How can a binder cover a greasy surface that is edged with negative charge and exposed backbone? Nonpolar side chains favor burial, while carboxylates and peptide groups need partners to replace the water they lose. This site on an ester cyclase posed both demands to a nanobody of 113 residues. All structures and effects described here came from computation, and none was measured in an experiment.

The target sequence was: MSEDNKTSMQRLYQEVIGEGRIELIDELVSPGFVEHEAAPGLEPNRDGVKQFFGMFRAAAPDLTATVEDLIAEGDRVVARVWFSGTQTGELFGLPATGKQFRFQAIDILRFEEGLAVEHWGVTDMAGLMGQLGAPAPETAGTA

The starting nanobody was: QVQLQESGGGLVQAGGSLRLSCAASGNIYIYGFTGWYRQAPGKEREFVAAIISSDNTKYADSVKGRFTISRDNAKNTVYLQMNSLKPEDTAVYYCASGFGDYWGQGTQVTVSS

Structure prediction before any mutation:
């Protein structure tokens, strides 16, 4: 049901991401899960999601997710969410900065029999990296 | 606006080497999750190599030991050094960054026997 799927998605944000209970991914996400927004080098599946959030939480142990909108239709749930935390370890190639960050994402999960089976989303990665002080690129020469 | 620009492709004989570059322009930061994919005619795009973090790189089995991915943060550029090239490496090579949100237009690599 749509309300059960909304609850499951909130548990992913609250318990997995916010509380660091990565093992709960095995209970909330299907073994056949497909990630359409996998970062280069991560598997587009359940294991890749575990690796991504494991790395993120290692770099920002206080990572939290604040759900601003949660909309269900049929077998899909859409969330608009803010992630926040403090970068105390290496994150995506940036050495620890000690800086706080806050960035938004929109996530779509499709559910089958109470388990997440597919994900689409957009994440403000450029905003995150800008907040952490990654240097702005200059125009690259091709001479 | 975010643009990735590949360069360094071309025609090379089997056993040769090429170095591909992926340079970012605009307000993009090439940190972490930057990698290379390739697509041969009539085939699906396949993963080649990626930098996940400063100490974590991944390679497709078909290129391990022959290809090396690296990054120059000062130039905001990711490189793919391709050694011991084989005709099977012939493809358009694409650079990707972020969560798959940023892609280059591709550069052709052709390996002749």
């Amino acid at each position: 049901m749509s309300e059960d799927n909304k609850t499951s998605m909130q548990r992913l944000y609250q318990e997995v991401i916010g509380e660091g209970r990565i093992e709960l991914i095995d209970e909330l996400v299907s073994p056949g899960f497909v990630e359409h927004e996998a970062a280069p080098g991560l598997e587009p599946n359940r294991d890749g999601v575990k690796q991504f959030f494991g790395m993120f939480r290692a770099a920002a142990p206080d990572l939290t997710a604040t759900v601003e909108d949660l909309i269900a239709e049929g077998d899909r749930v859409v969330a608009r969410v803010w992630f926040s935390g403090t970068q105390t370890g290496e994150l995506f190639g940036l050495p620890a900065t000690g800086k706080q960050f806050r960035f938004q994402a929109i996530d779509i999960l499709r559910f089958e029999e109470g388990l997440a089976v597919e994900h689409w989303g957009v994440t403000d990665m450029a905003g995150l990296m800008g907040q952490l002080g990654a240097p702005a690129p200059e125009t690259a020469g091709t001479a | 606006q975010v643009q990735l620009q590949e360069s360094g492709g071309g025609l090379v004989q089997a056993g040769g080497s090429l170095r591909l570059s992926c340079a970012a322009s605009g307000n993009i930061y090439i940190y972490g999750f930057t990698g290379w994919y390739r697509q041969a005619p009539g085939k699906e795009r396949e993963f080649v190599a990626a930098i996940i973090s400063s100490d974590n790189t991944k390679y497709a089995d078909s290129v391990k030991g022959r290809f090396t991915i690296s990054r120059d943060n000062a130039k905001n550029t990711v490189y793919l050094q391709m050694n011991s090239l084989k005709p099977e490496d012939t493809a358009v090579y694409y650079c990707a960054s972020g969560f798959g949100d940023y892609w280059g237009q591709g550069t052709q690599v052709t390996v002749s026997s």

Residues are numbered sequentially along each chain, without an antibody numbering scheme. At the start, the binder's CDR1 lay against the target's F92, L94 and A134, with F33 reaching F52 and M55. CDR2 met the target's P40 to L42 loop and E90, and CDR3 lay near its E37 and M125. Each variant was compared with its parent, the best design up to that point.

After Y31A in CDR1 and F99Q and D101G in CDR3, the binder was predicted to hold the target more tightly than the parent did. D101 had sat close to the target's E37, so glycine removed a likely repulsion. Q99 kept the phenylalanine's contacts with the target's A39 and F52, gave up T123 and M125, and reached E37, with which the binder's G100 now formed a backbone-to-backbone hydrogen bond. A31 kept the target's G93 but lost L94 and A134. A better match to E37 plausibly outweighed the lost aromatic packing, though no change was tested alone. This variant became the parent.

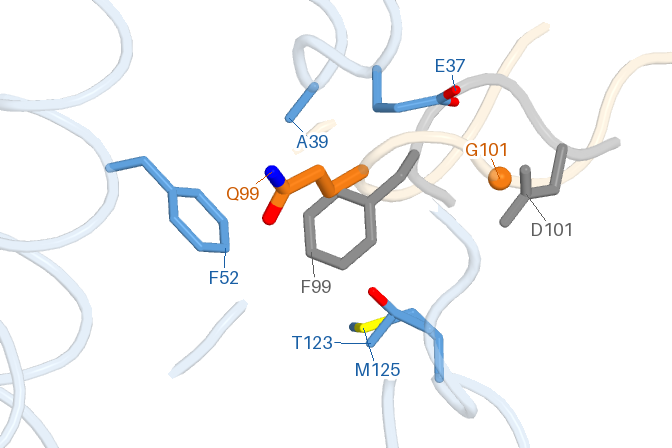
F99Q and D101G near the target's E37, A39 and F52, with old side chains gray, new ones orange and target residues blue. Throughout, dashed lines are the polar contacts of just the one model drawn; the text follows the consensus of the predictions, so the two can differ.

With F33L and T34N in CDR1 and S54G in CDR2, binding was expected to decrease. Leucine kept the target's A39 and F92 but no longer reached L42, F52 or M55. G54 retained a backbone hydrogen bond to the target's E90 but lacked the hydroxyl that had supplied another, while position 34 still only grazed P40. The bond from the binder's G100 to the target's E37 also vanished, and new contacts by the binder's Y29 apparently did not compensate.

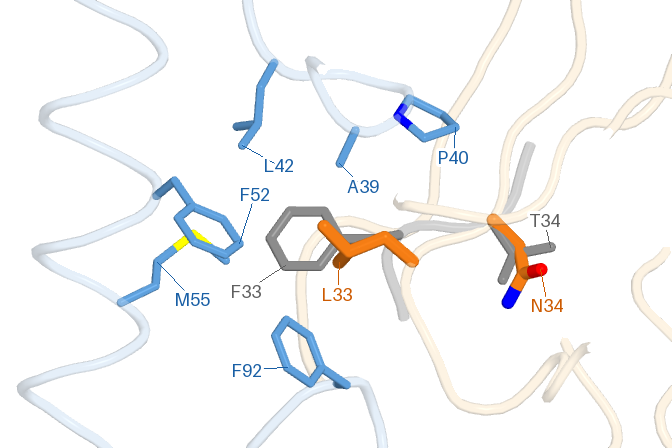
F33L and T34N with the target's A39, P40, L42, F52, M55 and F92.

Engineered into the parent, G32R in CDR1 and A96K and Y102F in CDR3 greatly loosened predicted binding. No reliable placement emerged, so only the old contacts offered clues. G32 had bonded backbone to backbone with the target's F92, a close approach that arginine might obstruct. Phenylalanine lacked the hydroxyl with which Y102 had bonded to the backbone of the target's A126, and lysine added a long, charged chain near P40.

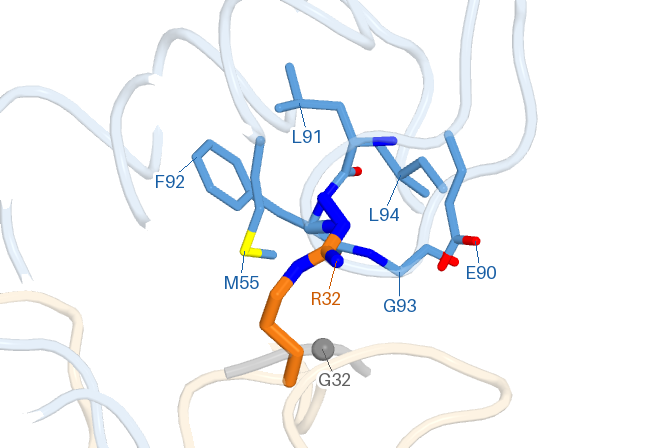
G32R beside the target's E90, L91, F92 and G93.

When F33L in CDR1 was introduced with S53P and S54L in CDR2, the computed verdict was severe impairment. The complex could not be modelled with confidence. Besides shrinking the side chain at 33, these changes removed the S54 hydroxyl that had bonded to the target's E90. Proline at 53, which had only brushed the target's M55 and E90, may also have distorted the loop.

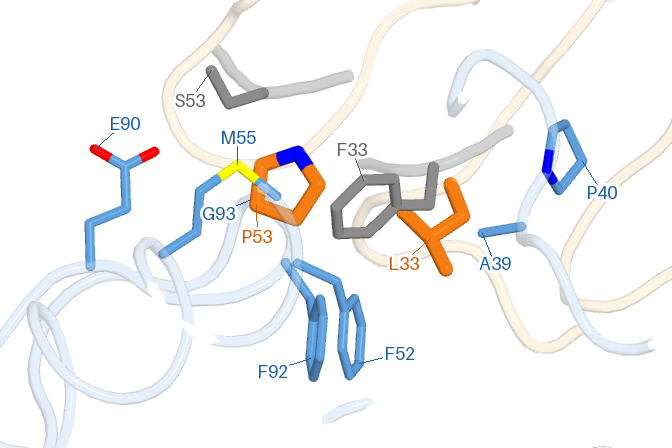
F33L and S53P with the target's A39, F52, M55, E90 and F92.

After G32S and G35E in CDR1, the binder was predicted to hold on far more loosely. Its position became uncertain. Even serine might have disturbed the backbone pairing of G32 with the target's F92. Alternatively, glutamate at 35 may have forced a charge into a tight space near the target's P40.

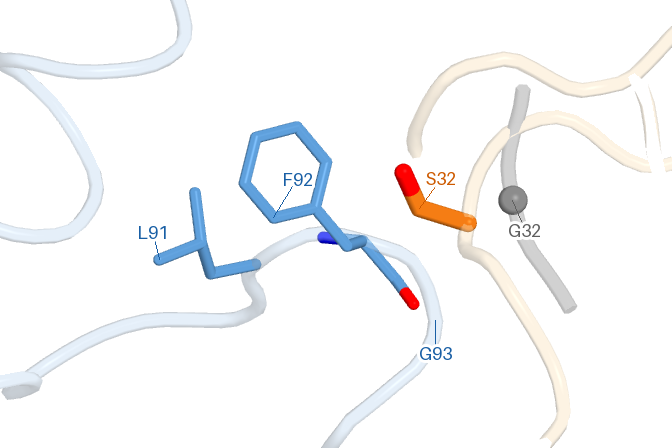
G32S beside the target's L91, F92 and G93.

For G26L in CDR1 with G100D in CDR3, binding was expected to fall below the parent's. Position 26 went from no steady contact to a glancing one with the target's P137 and E138. D100 bonded to the backbone of the target's T123 and M125, but the backbone bond to E37 was gone, as was contact between the binder's framework Y37 and the target's P40. New hydrogen bonds may not repay the cost of returning an acid to this acidic neighborhood.

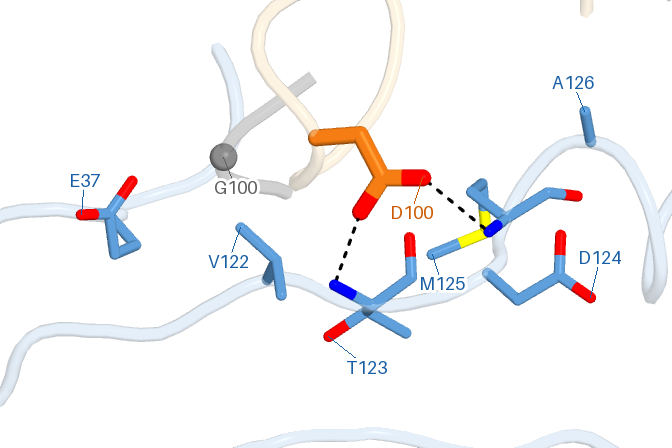
G100D among the target's E37, T123, D124 and M125.

Built into the parent, Y29R and F33I in CDR1 tightened modelled binding. R29 kept the tyrosine's contact with the target's L94, gave up A134 and P135, and formed a backbone-to-backbone bond with G133. No salt bridge appeared, so charge was not an evident explanation. I33 lost the target's F52 and M55, as leucine had, but held A39, L42 and F92 and added P40.

Elsewhere, the binder's G32 lost its bond to the target's F92, and A31 left G93. The binder's V2, I28 and A31 all gained contact with the target's M129. The gain may therefore have come from CDR1 resettling against this hydrophobic helix. Both changes were carried forward in the new parent.

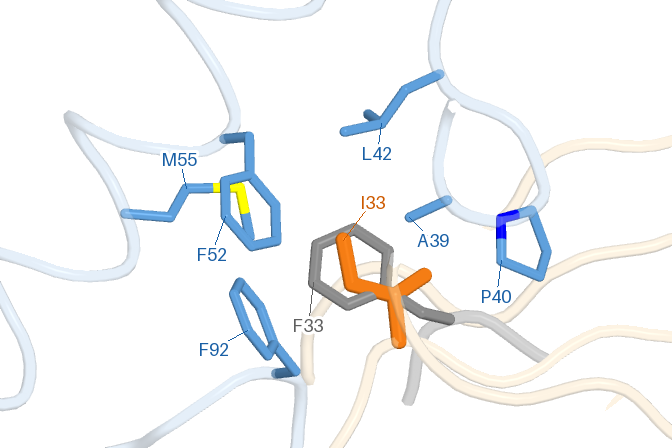
F33I with the target's A39, P40, L42, F52, M55 and F92.

With I52T in CDR2 and S97N and G100F in CDR3, the predicted verdict was a large loss of binding. No dependable complex resulted. I52 had covered the target's G41, L42 and M55, a nonpolar patch less suited to the smaller, polar threonine. S97 had only skimmed the target's M125 and M129, while phenylalanine added bulk where G100 had bonded to E37.

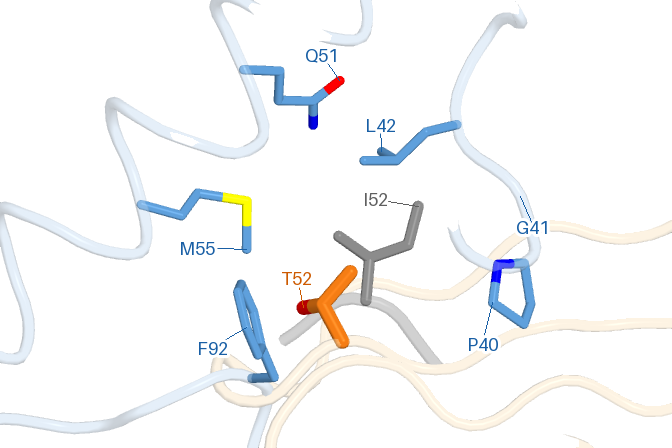
I52T, laid onto the parent's pose, near the target's G41, L42 and M55.

After I28A in CDR1 and G100D in CDR3, the modelled hold on the target was much looser. The binder could not be placed reliably. Alanine shortened a side chain that had rested on the target's M129, and aspartate again brought negative charge toward E37. G100D had accompanied a smaller loss earlier, but with a different parent and partner change, so the extra damage could not be assigned to I28A.

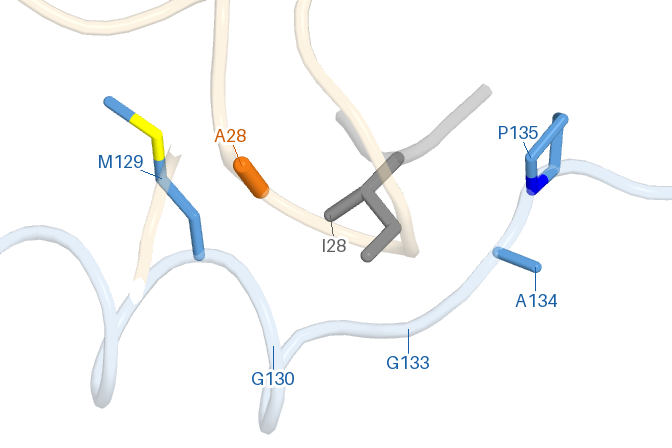
I28A, laid onto the parent's pose, near the target's M129, A134 and P135.

Once N27R and T34R were made in CDR1, binding was expected to decrease sharply. The binder shifted on the target. N27 had rested against the target's P135, whereas R27 merely brushed A126, and position 34 remained marginal to P40. The binder's I30 picked up P135, but V2 and I28 both left the target's M129, and V2 also left A126. Losing that hydrophobic cover plausibly explained the drop.

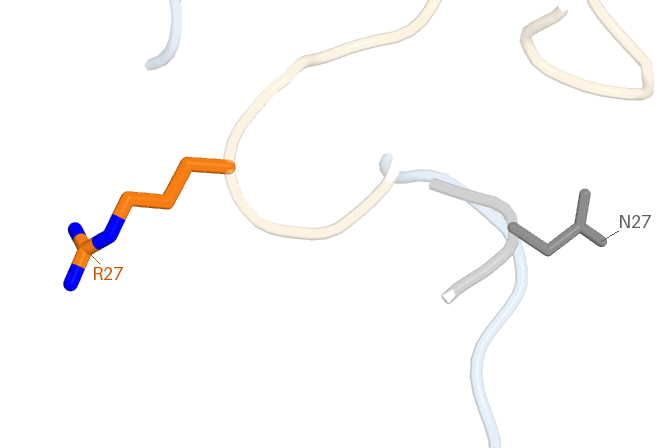
N27R, with the old binder laid onto the new pose and no target residue close enough to be drawn.

Placed in the parent's CDR3, A96I and G100Y greatly weakened predicted binding. The model gave no trustworthy arrangement. Both changes enlarged very small residues, A96 at the edge of the target's P40 and G100 against its E37. Crowding or an altered loop shape could have been responsible.

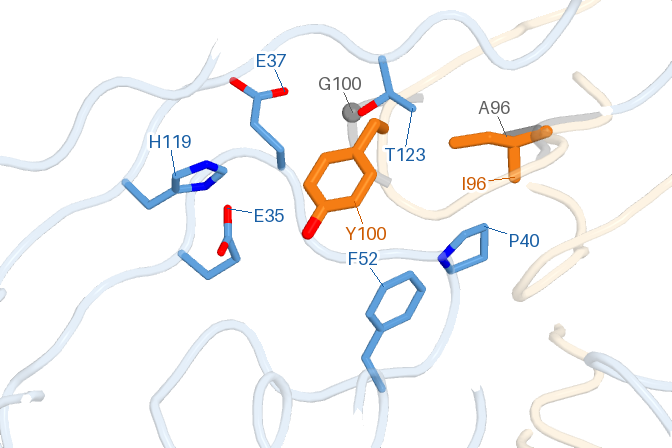
G100Y and A96I, laid onto the parent's pose, near the target's E35, E37 and P40.

For R29M in CDR1, K58H in CDR2 and Q99M in CDR3, the computed verdict was strong impairment. No binding mode was well supported. Methionine at 99 lacked the polar amide that had lain by the target's E37, while K58 had scarcely met G41. Methionine at 29 could in principle have kept both the contact with the target's L94 and the backbone bond to G133, so the old contacts explained little.

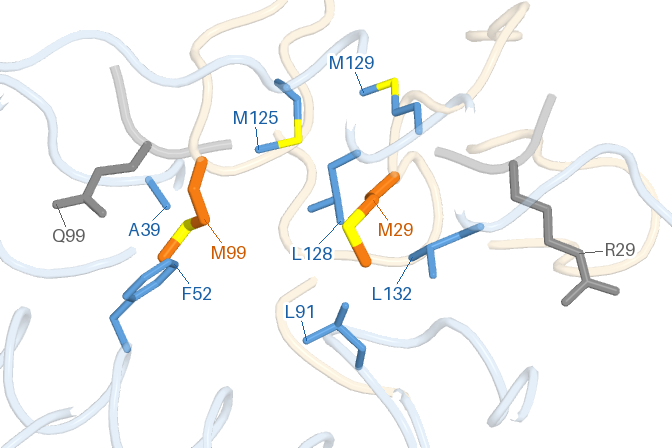
Q99M and R29M, laid onto the parent's pose, with the target's A39, F52, M125, M129 and L132.

After R29G and A31Y in CDR1 and G100L in CDR3, the binder was predicted to grip far more loosely. Its placement was unresolved. Glycine removed the side chain that had lain on the target's L94, and leucine again filled position 100. Tyrosine had fitted at 31 in the starting design, but A31 now nestled against the target's L128, M129 and L132, where a ring might no longer have had room.

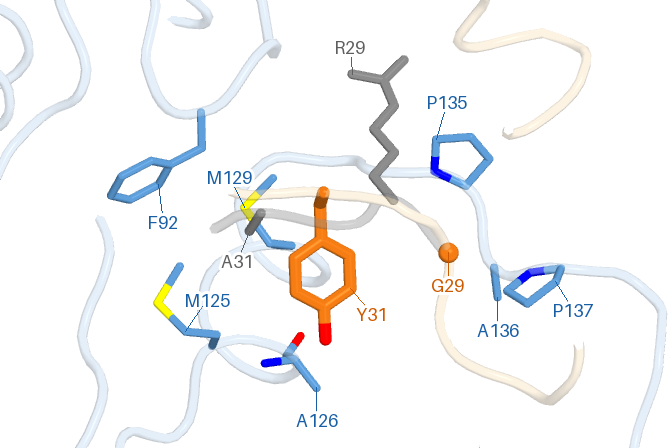
A31Y and R29G with the target's F92, M125, M129 and P135.

With R29G in CDR1 and G100F and Y102R in CDR3, binding was expected to drop steeply. The binder found no convincing seat. Beyond stripping position 29 and enlarging position 100, the variant put a charge where the Y102 ring had covered the target's M125, A126 and M129, a surface better suited to a nonpolar partner.

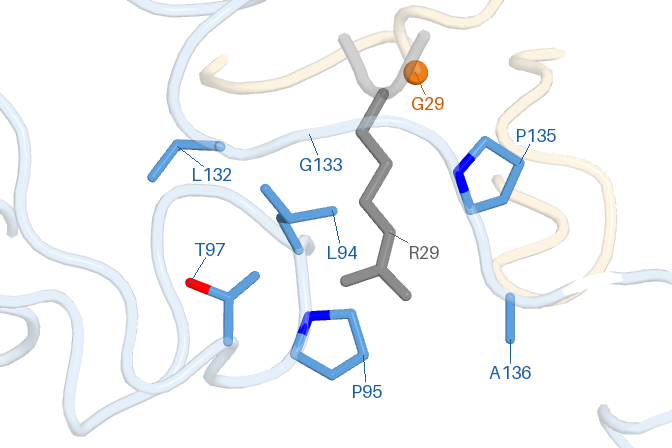
R29G, laid onto the parent's pose, near the target's L94, G133 and P135.

Engineered into the parent, S53T in CDR2 and Q99K and G100L in CDR3 greatly loosened modelled binding. T53 stayed peripheral, like the serine. K99 kept the target's F52, added M125 and formed a salt bridge with E37. L100 traded the backbone bond with E37 for one with A38 and touched P40. Meanwhile the binder's V2 and Y102 lost the target's M129, and its A50 lost P40. An attractive charge pair was apparently not enough to offset disturbed packing, although the contacts hardly explained so large a loss.

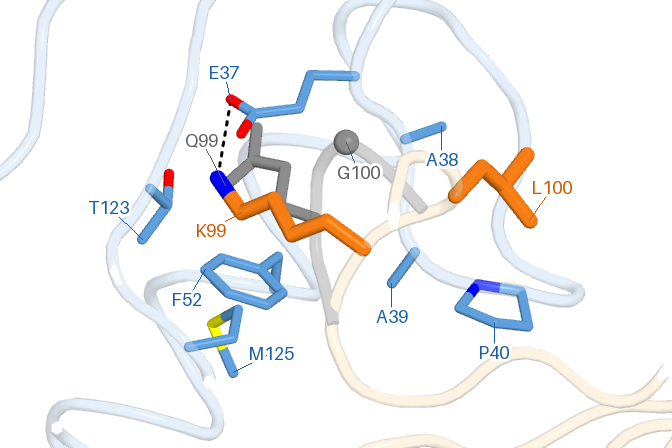
Q99K and G100L with the target's E37, A38, P40, F52 and M125.

When S53F in CDR2 and G100P in CDR3 were introduced, the predicted verdict was a major loss. The complex could not be confidently defined. Phenylalanine may have crowded the target's M55, E90, F92 and G93, which serine had only skirted. Proline restricted the backbone at 100 and removed its amide hydrogen, either of which could have broken the bond to the target's E37.

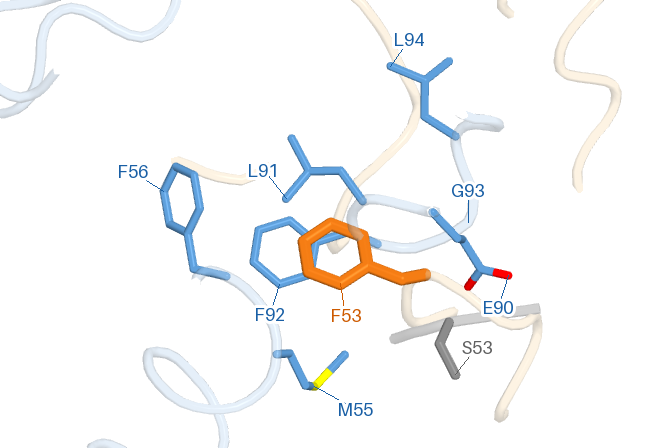
S53F, laid onto the parent's pose, near the target's M55, E90, F92 and G93.

The best design overall carried Y29R, Y31A, F33I, F99Q and D101G. It was predicted to bind far better than the starting nanobody, with moderate confidence in the modelled interface.

Its sequence was: QVQLQESGGGLVQAGGSLRLSCAASGNIRIAGITGWYRQAPGKEREFVAAIISSDNTKYADSVKGRFTISRDNAKNTVYLQMNSLKPEDTAVYYCASGQGGYWGQGTQVTVSS

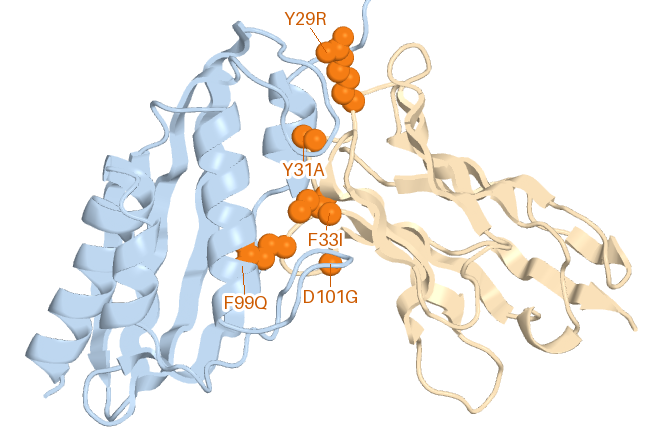
The final complex, with the target pale blue, the binder pale orange and the side chains that differ from the start as orange spheres.

Because changes always came in groups, the preferences at single positions remain inferences. The predictions favored nonpolar cover for the target's helix around M129, supplied by the binder's V2, L4, I28, a small A31 and an aromatic Y102. They also favored hydrophobic partners for the target's A39 to L42 loop, chiefly I33 and I52, backed by Y37, F47 and A50. At the polar edges, they favored a hydroxyl at binder position 54 for the target's E90, and a neutral Q99 with glycines at 100 and 101 beside its E37. The binder's R29 offered a long side chain for the target's L94 and a backbone bond to G133.

The predictions argued against acids near the target's E37, added bulk at the binder's small residues 32, 35 and 96, and any change that uncovered the target's M129. Every variant that replaced the binder's G100, whether with an acidic, aliphatic or aromatic residue or with proline, was predicted to bind more weakly than its parent.